The target is RNA polymerase subunit sigma from Pseudomonadota.

Target sequence: MAAVNQDEEELAALMCAAQAGDKVAYLALLKRVAPIAVRMARKRWLGSQTPDDVAQDVLLSVHSVRHTYDPGRAFLPWLRTIIHNRIVDAQRREMRRSRNLVFVDEPPETFVAEETNWIDDGPGDPQELTRAIAELPPGQRQAIDLLKLKEMSLKEAAAVSGMSVGALKVAVHRAMNTLRTVLSR

Starting nanobody binder, numbered sequentially along the chain: QVQLQESGGGLVAAGGSLRLSCAASGNVSSIILTGWYRQAPGKERELVASIFSSGETIYADSVKGRFTISRDNAKNTVYLAMASLKPEDTAVYYCAAIVRDPGGDPYYPYRLYRYWGQGTQVTVSS

Predicted starting complex, target first:
Amino acid sequence: MAAVNQDEEELAALMCAAQAGDKVAYLALLKRVAPIAVRMARKRWLGSQTPDDVAQDVLLSVHSVRHTYDPGRAFLPWLRTIIHNRIVDAQRREMRRSRNLVFVDEPPETFVAEETNWIDDGPGDPQELTRAIAELPPGQRQAIDLLKLKEMSLKEAAAVSGMSVGALKVAVHRAMNTLRTVLSR
Amino acid sequence: QVQLQESGGGLVAAGGSLRLSCAASGNVSSIILTGWYRQAPGKERELVASIFSSGETIYADSVKGRFTISRDNAKNTVYLAMASLKPEDTAVYYCAAIVRDPGGDPYYPYRLYRYWGQGTQVTVSS
Repeated sequence: MAAVNQDEEELAALMCAAQAGDKVAYLALLKRVAPIAVRMARKRWLGSQTPDDVAQDVLLSVHSVRHTYDPGRAFLPWLRTIIHNRIVDAQRREMRRSRNLVFVDEPPETFVAEETNWIDDGPGDPQELTRAIAELPPGQRQAIDLLKLKEMSLKEAAAVSGMSVGALKVAVHRAMNTLRTVLSR
Repeated sequence: QVQLQESGGGLVAAGGSLRLSCAASGNVSSIILTGWYRQAPGKERELVASIFSSGETIYADSVKGRFTISRDNAKNTVYLAMASLKPEDTAVYYCAAIVRDPGGDPYYPYRLYRYWGQGTQVTVSS
């Protein structure tokens, strides 16, 4: 027995009707898709873009490729692929914008206390984020790990790493800039 | 393998009411979505209202507040209660169901088929 999600069946039925020309069913489908896309995008780093911007892109993509859905296949995996691709595209656009920013000589205030907006699943591709972190110089990698991933205080991170508080601040600032640059290409 | 039989159509004066019935037979446990559609002469068939097996409903904007779709699971029947009827509601009304047919493999866990009834005429006189 495979438990078919009731939402899965209902979305598939709406898309089946939409593919046959049912405009009311198609509008009902899009109304259900939009909050799914917003929810998924809200969990991801988007920089200056909003989850609603991503959801709008998702609706356009669903419209553009609506006839590629095969009604016998599970709908949610098809939809999630579209949403994921639009999130990755948004992250790549934002990283290109960040590459054009003037680098400040003095690092901005980047203490780990309330800054969590990029740590989640990163820019949307876990393998890309993991690879980018692995390519950082060791001190920068350690600063990211201790301050951003493990959320230690500067004092705690200094005690564990043997780095000064000042060195940790510089390392995490440089690491963040490098990650933005590498992941925007 | 679902058969749909509409009933309840007829002639009614503007402002009046009718209730259409769509009785389903065959493999009714596989119905995911049942809808009422209508087609006026020279126009395309359009959705009026649908009801999911879960009970959630969808209405076209032109009928919201006037029409109610409902379901009697014991009779395997979907109803369309139409009130405040207008001459513009004159059409042949069709019942349709989207039915899950079990697939035979993991790539196609099921297939979706649409079945139609024969239609019932609703005429609203001015």

Nothing here is measured, and all structures and effects on binding are computed predictions.

Is the S54A/E56I/Y108I mutant predicted to be a weaker or stronger partner for the target? In the starting binder, the first parent sequence, Ser54 hydrogen-bonds to target Gln6 and Glu10. Glu56 forms a salt bridge with target Arg32 but sits near the like-charged Glu10. Tyr108 hydrogen-bonds to target Asp70 and rests against its loop.

Prediction: Weaker, with no reliable bound pose. All three replacements are nonpolar, so the loss of polar contacts is a likely cause.

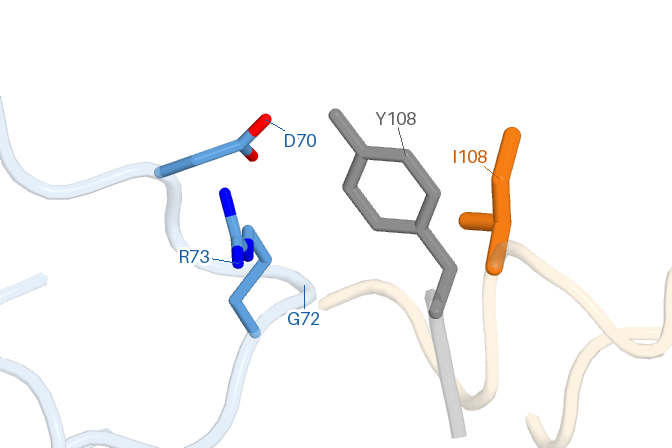
Y108I is overlaid on the parent pose beside target Asp70, Gly72 and Arg73, with the old side chain gray, the new one orange and target residues blue. Only one of the repeated predictions is pictured each time, with dashes for its possible hydrogen bonds; the text goes by what most predictions agree on, which may be fewer bonds.

True or false: F52S/R100H/Y107W weakens predicted binding? Binder Phe52, in CDR2, lies against target Glu10, Leu14 and Arg32. In CDR3, Arg100 forms a salt bridge with target Glu9, and Tyr107 grazes target Arg73.

Prediction: True. The new contacts are uncertain, but serine probably cannot replace the ring's packing, and mostly neutral histidine is a poor partner for glutamate.

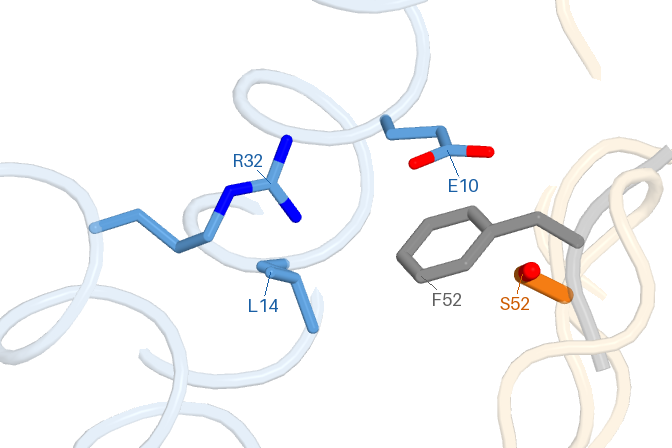
F52S is shown with target Glu10, Leu14 and Arg32.

Does L33V improve predicted binding, or is it a liability? Leu33, in the binder's CDR1, rests on Ala13 in a target helix.

Prediction: It's a liability, and no dependable pose emerges. Valine is shorter and may not reach the small alanine side chain.

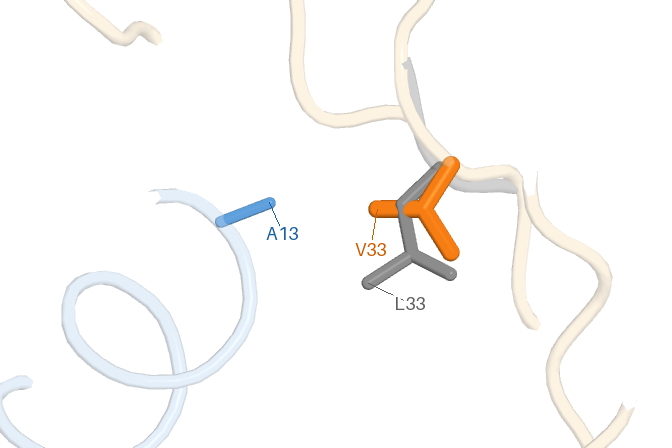
L33V is overlaid on the parent pose beside target Ala13.

Should F52Y/S54D/R100S give tighter, looser or the same modelled binding? Binder Phe52 and Ser54 both contact target Glu10, while Arg100 pairs with target Glu9.

Prediction: Looser. The pose is unresolved, but adding an acid and removing a base plausibly suits these glutamates poorly.

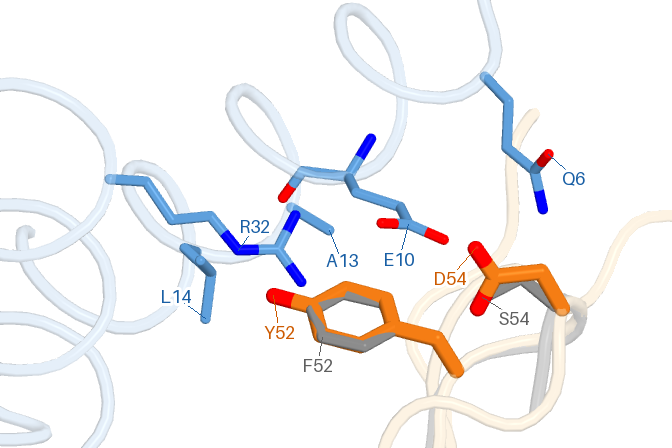
F52Y/S54D is overlaid on the parent pose near target Gln6, Glu10, Leu14 and Arg32.

Does L33I/Y110L/L112V gain or lose predicted affinity compared with the parent sequence? Binder Leu33 touches target Ala13, Tyr110 hydrogen-bonds to target Glu8, and Leu112 nestles against target Ala12 and Cys16.

Prediction: It loses affinity, and its placement is uncertain. Leucine cannot make the tyrosine's hydrogen bond, and side chains that branch near the backbone may fit the helix less well.

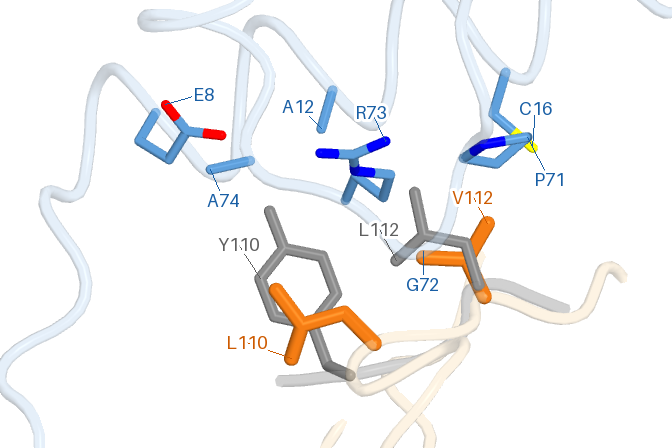
Y110L/L112V is overlaid on the parent pose near target Glu8, Ala12, Cys16 and Pro71.

Is E56K/Y107S/Y110R expected to be a weaker or stronger partner? Binder Glu56 lies between target Glu10 and Arg32, Tyr107 brushes target Arg73, and Tyr110 hydrogen-bonds to target Glu8.

Prediction: Stronger, and it becomes the parent sequence. Binder Lys56 forms a salt bridge with target Glu10, though it sits near the like-charged Arg32. Ser107 makes no lasting contact, Arg110 skims target Pro71 and Gly72, and the unchanged Arg111 gains a salt bridge with target Asp70. Meanwhile, binder Phe52 leaves target Arg32, and Tyr108 leaves target Asp70 and Gly72. The new charge pairs may outweigh these losses, although no single mutation can be credited.

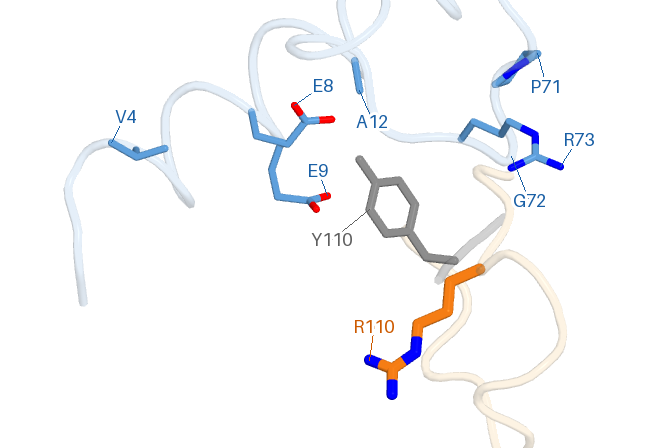
Y110R is shown with target Glu8, Glu9, Pro71 and Gly72.

True or false: S54L makes a weaker binder in the model? Binder Ser54 now hydrogen-bonds to target Glu10.

Prediction: True, with no clear pose. Leucine removes the hydroxyl and probably crowds a charged group with nonpolar bulk.

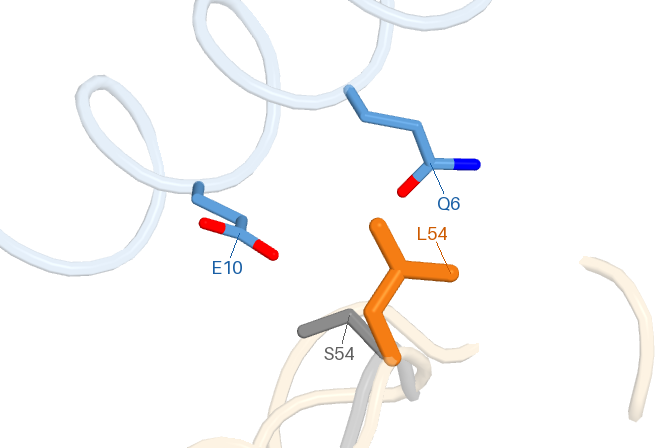
S54L is shown with target Gln6 and Glu10.

Does L33K/R100G/P109L help predicted binding, or is it a liability? Binder Leu33 contacts target Ala13, Arg100 pairs with target Glu9, and Pro109 leans on target Gly72.

Prediction: It's a severe liability. No pose is reliable, but a charge at a nonpolar contact, a lost salt bridge and a more flexible CDR3 could all contribute.

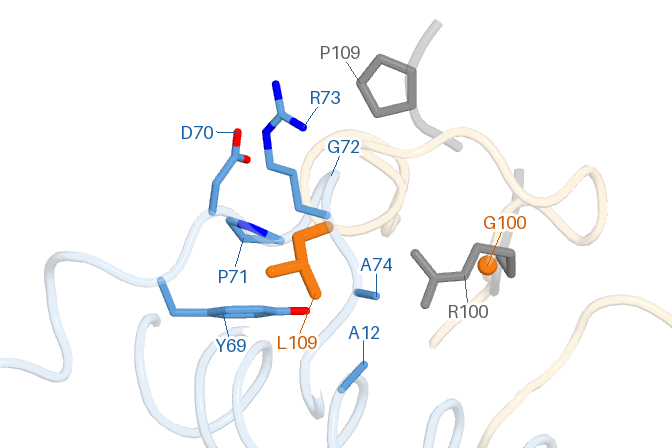
R100G/P109L is overlaid on the parent pose near target Ala12, Asp70 and Gly72.

What is the computed verdict on I32Y/S54H/R111S: tighter, looser or the same? Binder Ile32 sits against target Glu9 and Ala13, Ser54 hydrogen-bonds to target Glu10, and Arg111 pairs with target Asp70 while touching Gly72.

Prediction: Much looser, with the contacts left uncertain. The rings may crowd the helix, and serine cannot keep the salt bridge.

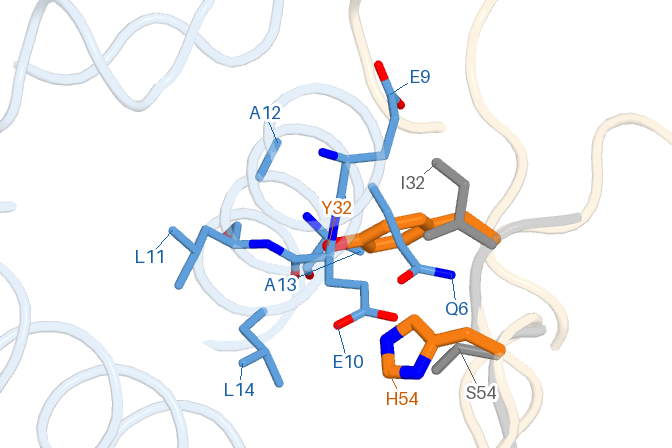
I32Y/S54H is overlaid on the parent pose near target Glu9, Glu10 and Ala13.

Does F52N/S54N/R100E gain or lose modelled affinity? Binder Phe52 covers target Glu10 and Leu14, while Ser54 and Arg100 engage target Glu10 and Glu9, respectively.

Prediction: It loses a great deal and finds no convincing pose. Reversing the charge facing Glu9 probably turns attraction into repulsion, on top of losing the aromatic ring.

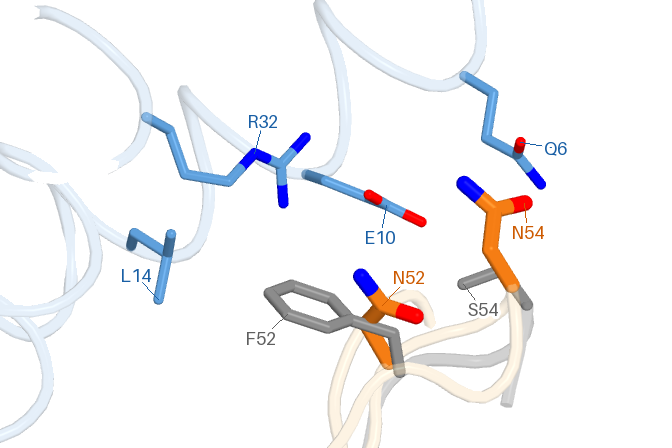
F52N/S54N is overlaid on the parent pose near target Gln6, Glu10 and Leu14.

Is S29R/Y108K/Y113D predicted to be a weaker or stronger partner? Binder Ser29 in CDR1, and Tyr108 and Tyr113 in CDR3, have no persistent contact with the target.

Prediction: Stronger, and all three mutations join the parent sequence. The new residues make no lasting contact either, so contacts do not explain the gain. Loop shape or longer-range charge effects might.

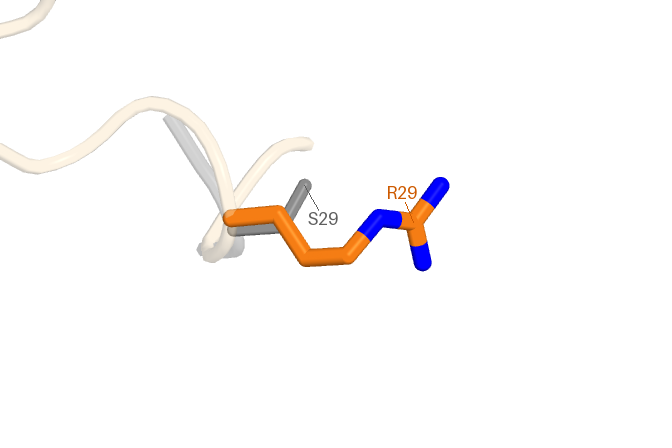
S29R is shown with no target residue close enough to draw.

True or false: I98R/P109L/R114K lowers predicted affinity? In the binder's CDR3, Ile98 lies on target Ala13, Cys16 and Ala17, Pro109 on target Gly72, and Arg114 on target Ala17.

Prediction: True, and by a wide margin. The pose is undetermined, but one plausible cause is a long, charged arginine forced onto a nonpolar patch.

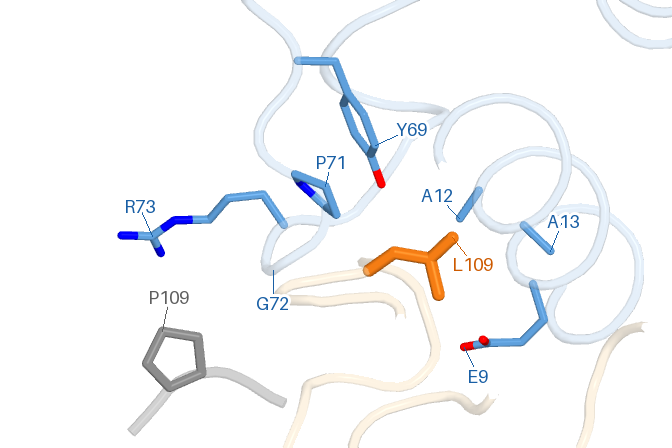
P109L is overlaid on the parent pose near target Pro71, Gly72 and Arg73.

Does R114Q improve computed binding, or is it a liability? Binder Arg114 rests against target Ala17.

Prediction: It improves binding greatly and is carried forward. Gln114 only brushes target Ala20, and binder Leu112 loses its packing against target Pro71. These changes do not account for the gain, though a neutral residue may be easier to accommodate at the edge of the nonpolar patch.

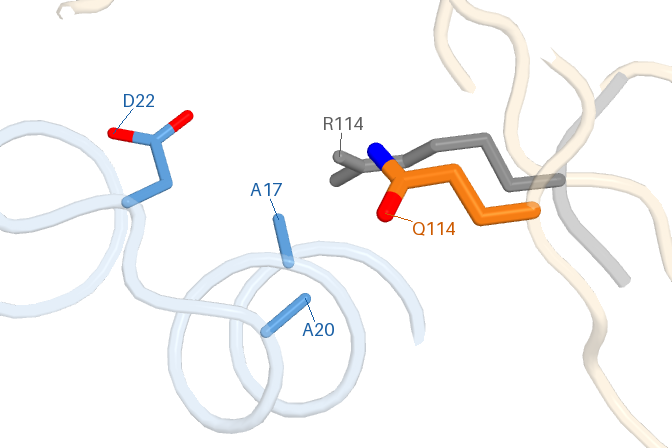
R114Q is shown with target Ala17, Ala20 and Asp22.

On this new parent sequence, is modelled binding with L33V tighter, looser or the same? Binder Leu33 still sits on target Ala13.

Prediction: Much looser. Val33 hardly reaches Ala13, and a new salt bridge between binder Lys56 and target Asp7 does not compensate. This supports the idea that leucine's length matters here.

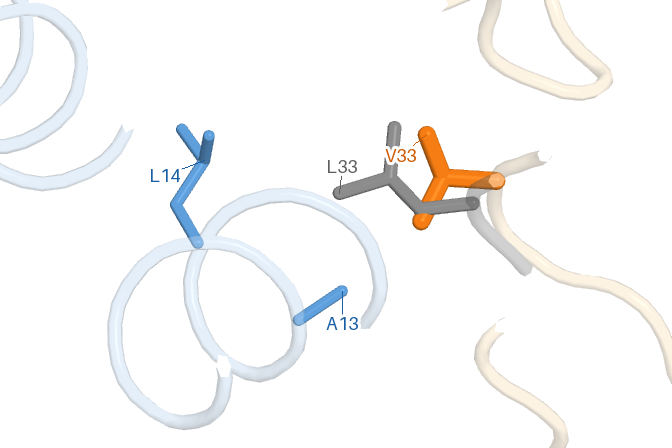
L33V is shown with target Ala13 and Leu14.

Does F52W/R110Q/L112G gain or lose predicted affinity? Binder Phe52 contacts target Glu10 and Leu14, and Arg110 grazes target Pro71 and Gly72. Leu112 fits against target Ala12 and Cys16 and shares a backbone hydrogen bond with Pro71.

Prediction: It loses heavily, with no trustworthy pose. Tryptophan may be too large, and glycine both removes a packing side chain and may loosen the backbone.

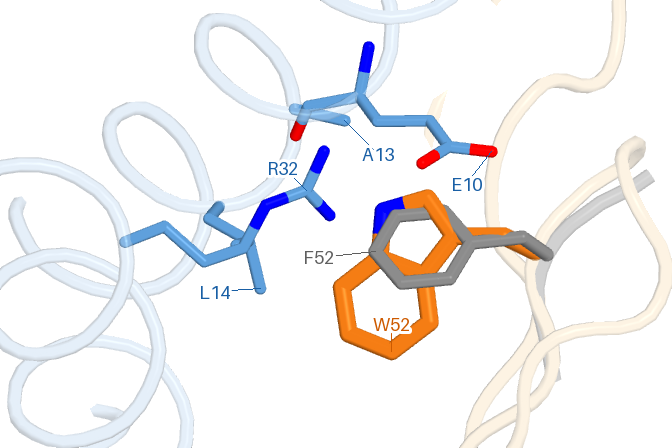
F52W is overlaid on the parent pose near target Glu10, Ala13, Leu14 and Arg32.

Is L33F/S54D/R111Y expected to be a weaker or stronger partner? Binder Leu33, Ser54 and Arg111 engage target Ala13, Glu10 and Asp70, respectively.

Prediction: Far weaker, it appears. Its placement is unclear, but aspartate could repel Glu10, tyrosine cannot form the salt bridge, and phenylalanine may crowd Ala13.

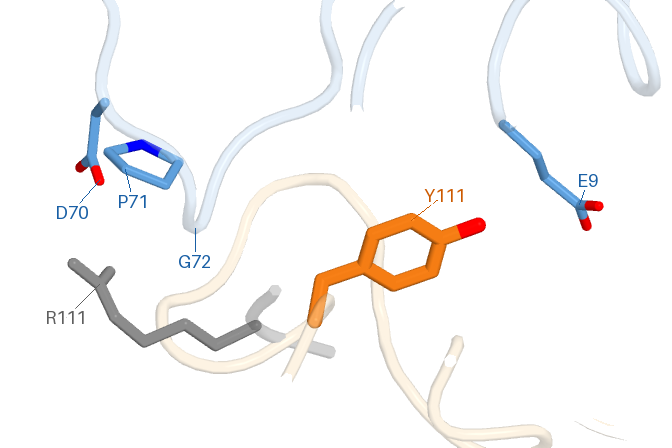
R111Y is shown with target Glu9, Asp70, Pro71 and Gly72.

True or false: P109I weakens modelled binding? Binder Pro109 now only skims target Gly72.

Prediction: True. Ile109 gains contact with target Arg73 and Ala74, but binder Arg111 loses its salt bridge to target Asp70. Proline may hold the loop in a shape that allows that pairing.

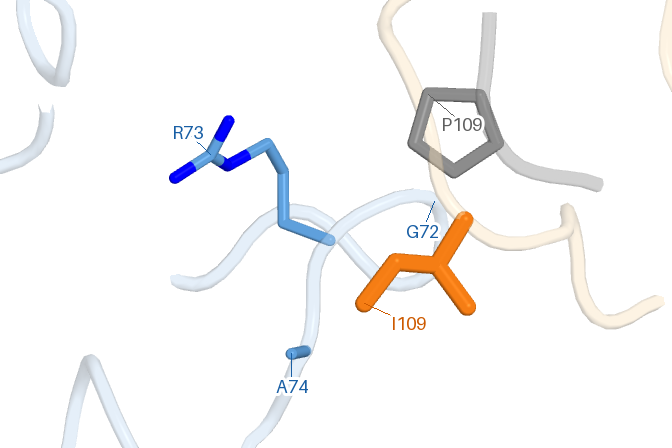
P109I is shown with target Gly72, Arg73 and Ala74.

Does F52Y alone improve predicted binding, or is it a liability? Binder Phe52 lies against target Glu10 and Leu14.

Prediction: It's a major liability. No reliable pose shows why, but tyrosine adds only a hydroxyl, which suggests little room for extra size or polarity at the ring's tip.

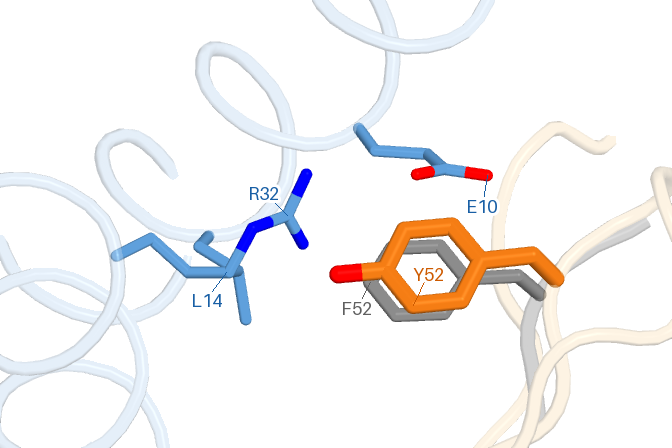
F52Y is shown with target Glu10, Leu14 and Arg32.

The best design carries S29R/E56K/Y107S/Y108K/Y110R/Y113D/R114Q. It is predicted to bind far better than the start, with a confidently modelled interface.

Final sequence: QVQLQESGGGLVAAGGSLRLSCAASGNVRSIILTGWYRQAPGKERELVASIFSSGKTIYADSVKGRFTISRDNAKNTVYLAMASLKPEDTAVYYCAAIVRDPGGDPSKPRRLDQYWGQGTQVTVSS

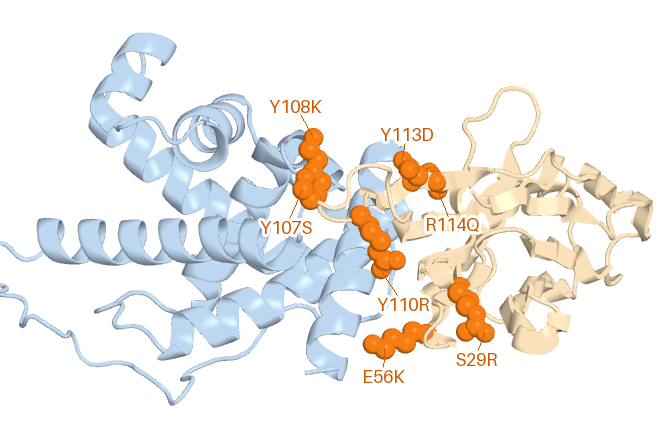
The final complex shows the target in pale blue and the binder in pale orange, with side chains that differ from the start as orange spheres.

The predictions favor a binder that covers the target helix around Ala12, Ala13, Leu14, Cys16 and Ala17 with closely fitting nonpolar side chains: Ile32, Leu33, Phe52, Ile98 and Leu112. Around them, the target's acids are best met by positive charges or a small hydrogen-bond donor, with binder Arg100 facing target Glu9, Ser54 and Lys56 facing Glu10, and Arg111 facing Asp70. Binder framework residues Tyr37 and Leu47, never varied, contact target Asp22.

Single mutations give the clearest support for binder Leu33, Phe52, Ser54 and Pro109, and for glutamine over arginine at 114. The other preferences rest on combined mutations and modelled contacts. The predictions argue against shortening Leu33, enlarging Phe52 or Ser54, placing charges on the nonpolar patch, pointing acids at the target's glutamates, or trading a salt bridge for extra loop packing.